A proline near the start of a helix sits in the middle of this site, with an exposed loop on one side and a strip of leucines, alanine and tyrosine on the other. The target is a DUF2442 domain-containing protein from Devosiaceae, possibly just one domain of it, and the binder is an antibody Fv.

Target: MLHVAGLVRPAHRLSSVVPLAGRVVKIVWSDGRESQADLMPLLANHRSYVSLRKDDRLFRSARVSADGGALEWSDGSRVAVSAMLKLPQTYMDAIELRAIMDELRLSVEGLSALLGLSKRVIADYRSGVPIPKPLALAMRYLQERGSI

Starting Fv: VH: DVQLQESGPSLVKPSQTLSLTCSVTGDSLKVNYVSWIRKFPGNRLEYMGYVFLGELIYYNPSLKSRISITRDTSKNQYYLDLNSVTTEDTATYYCANLFDFYWGQGTLVTVSA VL: DIVLTQSPATLSVTPGNSVSLSCRASQSVRGQLHWYQQKSHESPRLLIKYISRRESGIPSRFRGRGRGTRFRLSINSVETEDFGMYFCQQLDDTPITFGGGTKLEIK

The structures are predicted, and every verdict on binding is calculated from their interfaces, with nothing measured. Numbering runs sequentially along each chain. Binder residues are marked heavy or light; all others belong to the target.

That proline is Pro134. In the starting model, the heavy chain covers it, the helical face through Ala138 and Tyr141, and the stretch from Leu114 to Ser118. The light chain takes the loop around Pro130 and the charges of Asp124 and Lys133. This design is the first incumbent, and each candidate is built on the incumbent of the moment.

Per the calculations, heavy Phe99Leu appears to boost binding. In CDR-H3, the phenylalanine lies against Pro132, Pro134 and Leu135; the leucine keeps Pro132 and trades the others for Leu117. Heavy Phe52 gains Pro134 and heavy Leu53 gains Leu115 and Tyr141, although heavy Tyr33 and heavy Asn97 lose hydrogen bonds to the target backbone. The smaller hydrophobic side chain may let CDR-H2 settle closer. This candidate becomes the incumbent.

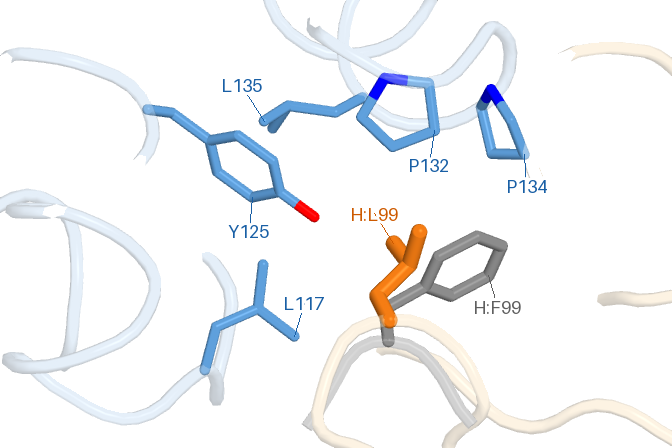
Heavy Phe99Leu near Leu117, Pro132, Pro134 and Leu135, with the old side chain gray, the new one orange and target residues blue. In every panel, a dashed line is a polar contact in that particular model; the text counts only contacts that most of the models share.

Should heavy Tyr50Phe and heavy Leu53Ile be adopted, the target is expected to be held more weakly. Both CDR-H2 positions keep their partners: Pro134 for the ring, and Leu115, Tyr141 and Leu142 for the aliphatic side chain. Heavy Leu56 slips from Tyr141 to Leu137, but the contacts offer no clear explanation, and neither edit can be singled out.

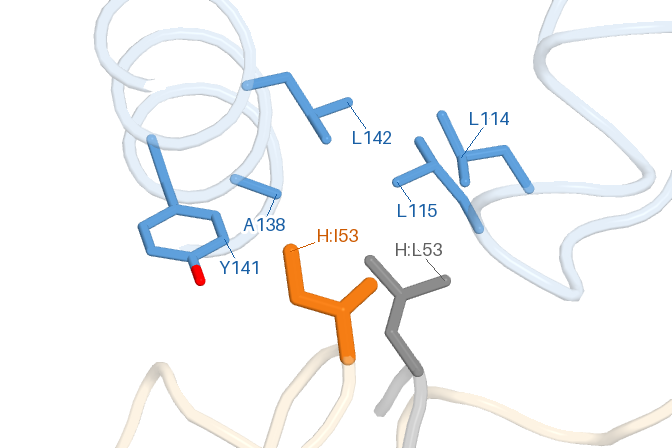
Heavy Leu53Ile among Leu115, Tyr141 and Leu142.

If the binder is given heavy Glu55Asp, it will likely bind much as before. Either acid in this CDR-H2 position rests against Tyr141 and hydrogen-bonds to it, so the shorter reach seems sufficient. The incumbent stays.

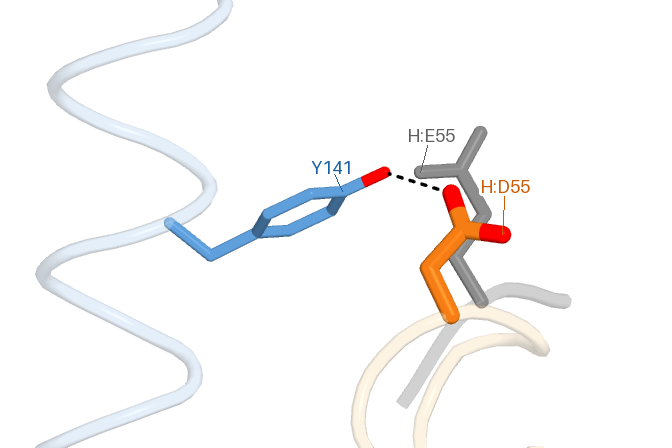
Heavy Glu55Asp beside Tyr141.

Predicted binding after heavy Asp100Asn and light Gln32Lys is far worse than the incumbent's. The CDR-H3 aspartate touches Leu117 and Val121 and hydrogen-bonds to both the backbone and side chain of Ser118; the asparagine keeps only Leu117 and the backbone bond. In CDR-L1, the lysine spreads along the loop, exchanging a backbone bond at Pro130 for one at Ile131. The looser hold on Ser118 could be responsible, as could a new positive charge near Lys133.

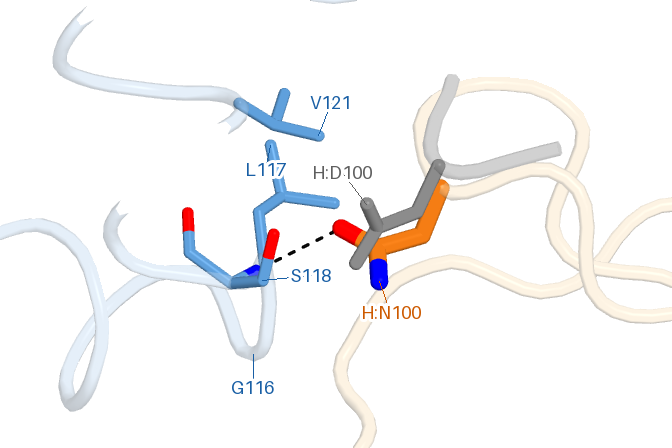
Heavy Asp100Asn beside Leu117, Ser118 and Val121.

Heavy Leu53Phe with heavy Leu56Asn appears, in the model, to compromise binding. The phenylalanine keeps the leucine's partners and adds Leu114. The asparagine, however, only grazes Tyr141, where heavy Leu56 covers both that ring and Ala138. Uncovering this hydrophobic face is a plausible cost, though the bulkier ring may contribute too.

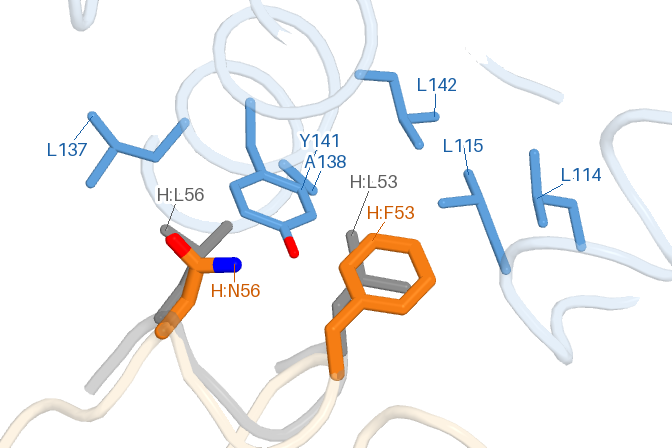
Heavy Leu53Phe and heavy Leu56Asn near Leu114, Leu115, Ala138 and Tyr141.

Should heavy Tyr50Asn and heavy Asn97His go in together, the predicted hold on the target is much weaker. The histidine, in CDR-H3, turns a glancing approach to Gly116 and Leu117 into real contact and bonds to the Leu115 backbone. But the new asparagine cannot keep the tyrosine's contact with Pro134, and heavy Leu99 loses Leu117. Aromatic rings stack well against proline, so I suspect the missing ring, without being able to clear the histidine.

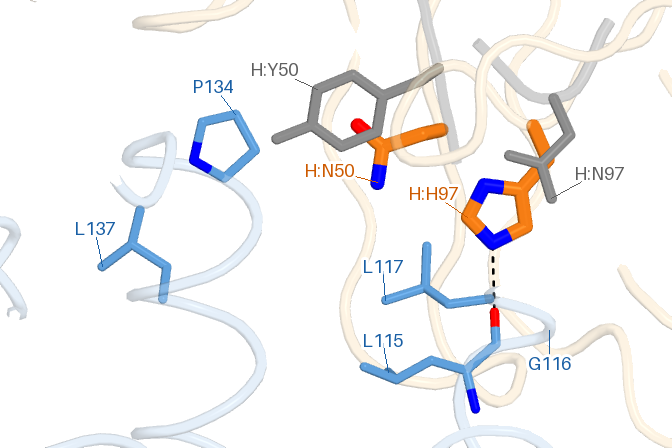
Heavy Asn97His and heavy Tyr50Asn near Leu115, Gly116, Leu117 and Pro134.

Given heavy Asp100Asn and light Asp93Trp, the binder is predicted to bind worse. Here the asparagine keeps the aspartate's hydrogen bonds to Ser118, though not its contact with Val121, so breaking those bonds cannot be a general explanation for this edit. In CDR-L3, the tryptophan lies across Lys133, Pro134 and Leu137 but gives up the salt bridge to Lys133. Both edits remove an acid, which may matter on a site bearing Arg120 and Lys133.

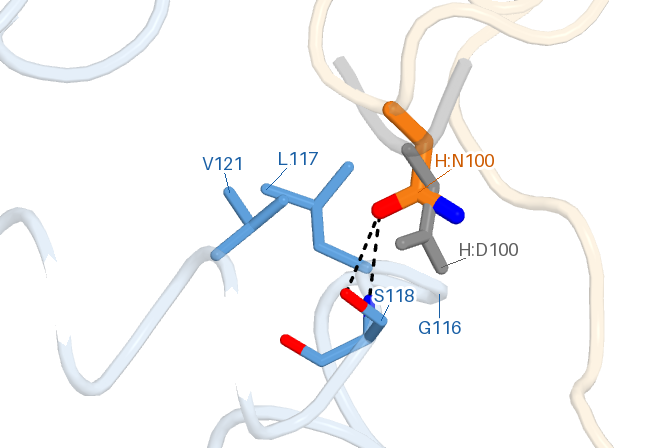
Heavy Asp100Asn with Gly116, Leu117, Ser118 and Val121.

Computed binding after heavy Tyr50Asn and heavy Phe52Tyr falls far below the incumbent's. The asparagine again makes no lasting contact. The new tyrosine keeps Leu115 and Ala138 and bonds to the Leu115 backbone, but lets go of Pro134, leaving the proline without either CDR-H2 ring. A second large loss involving heavy Tyr50Asn strengthens the case for an aromatic there, although the edit is not tested alone.

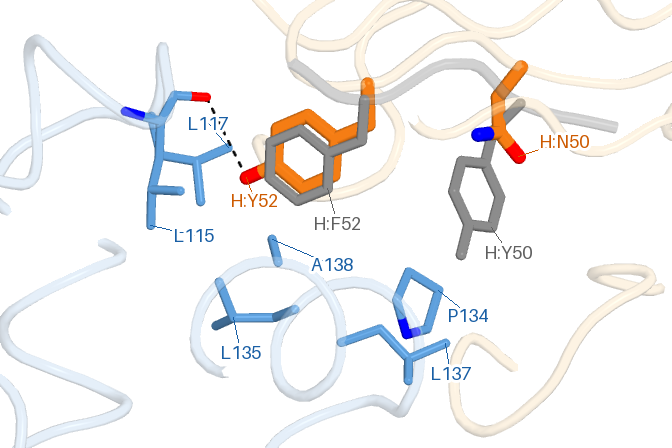
Heavy Phe52Tyr and heavy Tyr50Asn around Leu115, Pro134 and Ala138.

Per the calculations, heavy Asn32Glu with heavy Tyr33Phe appears to improve binding. In CDR-H1, the glutamate gives up the asparagine's bond to the Leu114 backbone and lies along Leu115 and Gly116. The phenylalanine sits against Pro134, which the tyrosine only brushes in the incumbent. Across the interface, light Gln32 gains Pro132 and light Asp92 makes a main-chain hydrogen bond with Lys133. Closer cover of the proline may help, but the credit belongs to the pair, which is carried into the new incumbent.

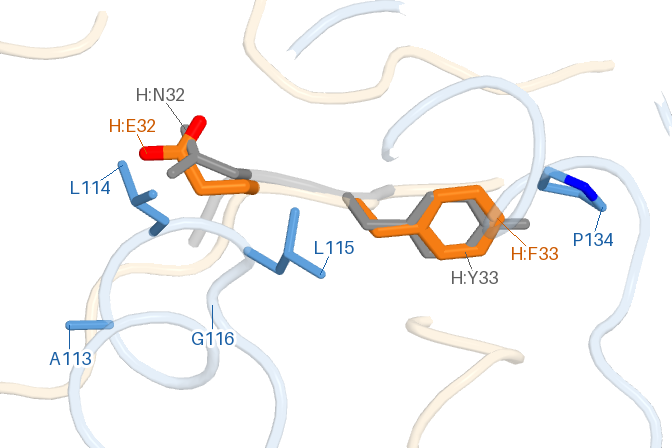
Heavy Asn32Glu and heavy Tyr33Phe near Leu114, Leu115, Gly116 and Pro134.

Should heavy Leu99Asp and light Arg30Ile be adopted, the target is expected to be held far more weakly. The complex cannot be modelled reliably, so there are no new contacts to read. In the incumbent, the leucine lies between Leu117 and Pro132, while the CDR-L1 arginine touches Pro130 and bonds to the Ile131 backbone. A carboxylate would be costly to bury in the leucine's place, and an isoleucine side chain cannot donate a hydrogen bond; either could matter.

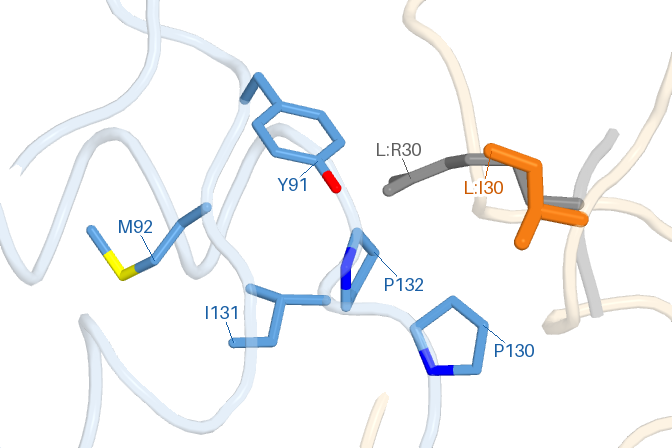
Light Arg30Ile near Pro130, Ile131 and Pro132, with the variant laid onto the earlier design's pose.

If the binder receives heavy Glu55Thr and heavy Asn97Asp, it will likely bind no differently. The threonine loses the glutamate's hydrogen bond and only skims Tyr141, while the aspartate stays as marginal to Gly116 and Leu117 as the asparagine. Unless the edits offset each other, that bond contributes little. Neither edit is kept.

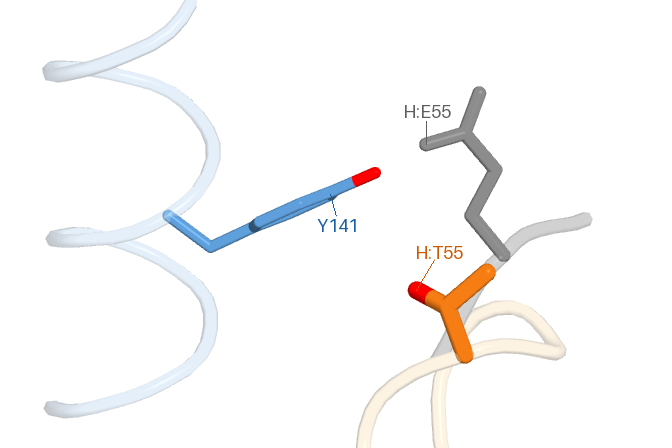
Heavy Glu55Thr beside Tyr141.

Predicted binding after heavy Glu32Leu is far worse than the incumbent's. The leucine keeps Gly116 but loses Leu115, and CDR-H2 shifts too: heavy Phe52 leaves Pro134 for Leu142, and heavy Leu53 loses Leu115 and Leu142. This lone edit shows that the position matters. Asparagine and glutamate both serve here, so the exposed backbone at the end of this helix may prefer a polar neighbour.

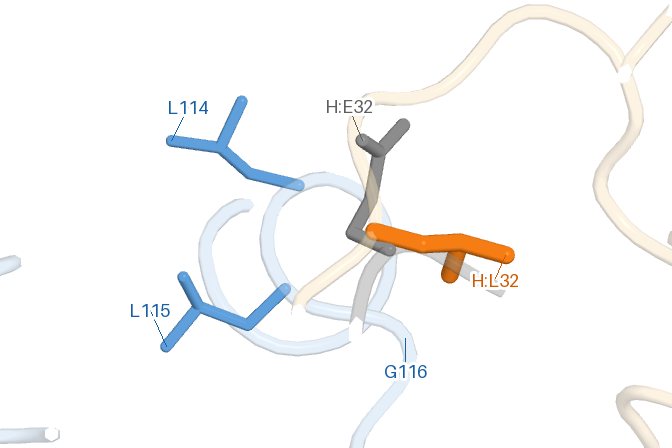
Heavy Glu32Leu next to Leu114, Leu115 and Gly116.

Light Arg53Lys appears neutral in the model. Either base in this CDR-L2 position forms a salt bridge with Asp124, and an added hydrogen bond from light Tyr50 to that aspartate brings no evident gain. The arginine stays.

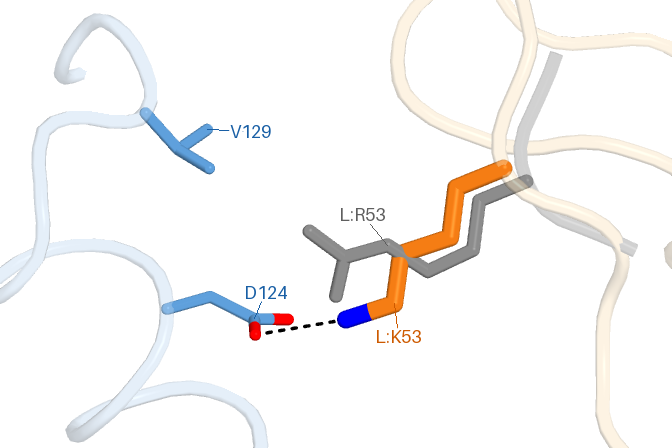
Light Arg53Lys near Asp124 and Val129.

Should heavy Leu53Ile and heavy Leu99Lys be adopted, the expected hold on the target is far weaker. No trustworthy arrangement of the complex emerges. The original leucines cover Leu115, Tyr141 and Leu142 from CDR-H2, and Leu117 and Pro132 from CDR-H3. The isoleucine appears in an earlier, milder loss with its contacts intact, so burial of the lysine's charge is the likelier culprit, echoing the aspartate at heavy position 99.

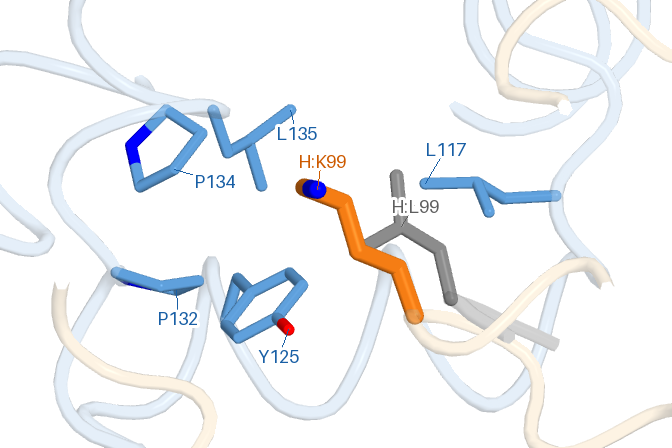
Heavy Leu99Lys among Leu117, Tyr125, Pro132 and Leu135.

With heavy Leu29Met, the binder is predicted to bind about as well as before. The CDR-H1 leucine has no consistent partner, and the methionine only just reaches Gly116, Leu117 and Ser118, apparently too lightly to matter. The incumbent stands.

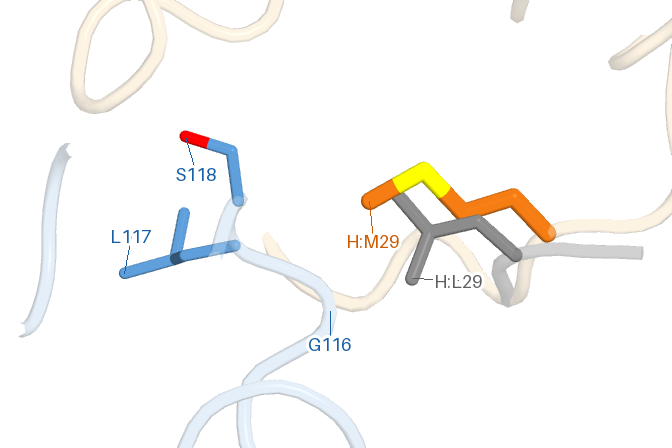
Heavy Leu29Met near Gly116, Leu117 and Ser118, with the old binder laid onto the new pose.

The best design overall carries heavy Phe99Leu, heavy Asn32Glu and heavy Tyr33Phe. Its interface is modelled with confidence, and it is predicted to bind far better than the starting Fv.

Final Fv: VH: DVQLQESGPSLVKPSQTLSLTCSVTGDSLKVEFVSWIRKFPGNRLEYMGYVFLGELIYYNPSLKSRISITRDTSKNQYYLDLNSVTTEDTATYYCANLLDFYWGQGTLVTVSA VL: DIVLTQSPATLSVTPGNSVSLSCRASQSVRGQLHWYQQKSHESPRLLIKYISRRESGIPSRFRGRGRGTRFRLSINSVETEDFGMYFCQQLDDTPITFGGGTKLEIK

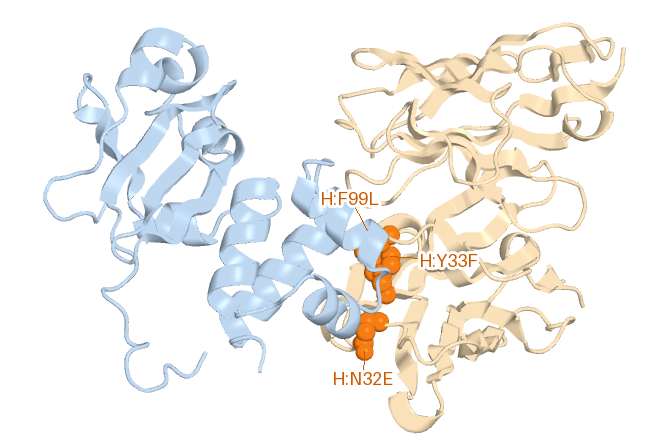
The whole final complex, with the target pale blue, the binder pale orange and side chains that differ from the start as orange spheres.

What the predictions favor is a well-fitted hydrophobic centre with polar edges. Pro134 is best covered by aromatic rings at heavy positions 33, 50 and 52. Leucine suits heavy position 99, between Leu117 and Pro132, better than phenylalanine, and leucines at heavy positions 53 and 56 cover the face from Leu115 to Tyr141. Around these, the preferred design has glutamate at heavy position 32, heavy Asp100 at Ser118, light Arg30 and light Gln32 bonding to the loop backbone, light Asp93 opposite Lys133, and a base at light position 53 for Asp124. Heavy positions 29 and 55 look tolerant of the changes tried.

The clearest thing to avoid is leucine at heavy position 32. On the less certain evidence of paired edits, the predictions also disfavor a charge at heavy position 99, small polar replacements at heavy positions 50 and 56, and loss of the acid at heavy position 100. Extra hydrogen bonds do not appear to make up for a poorer fit at the centre.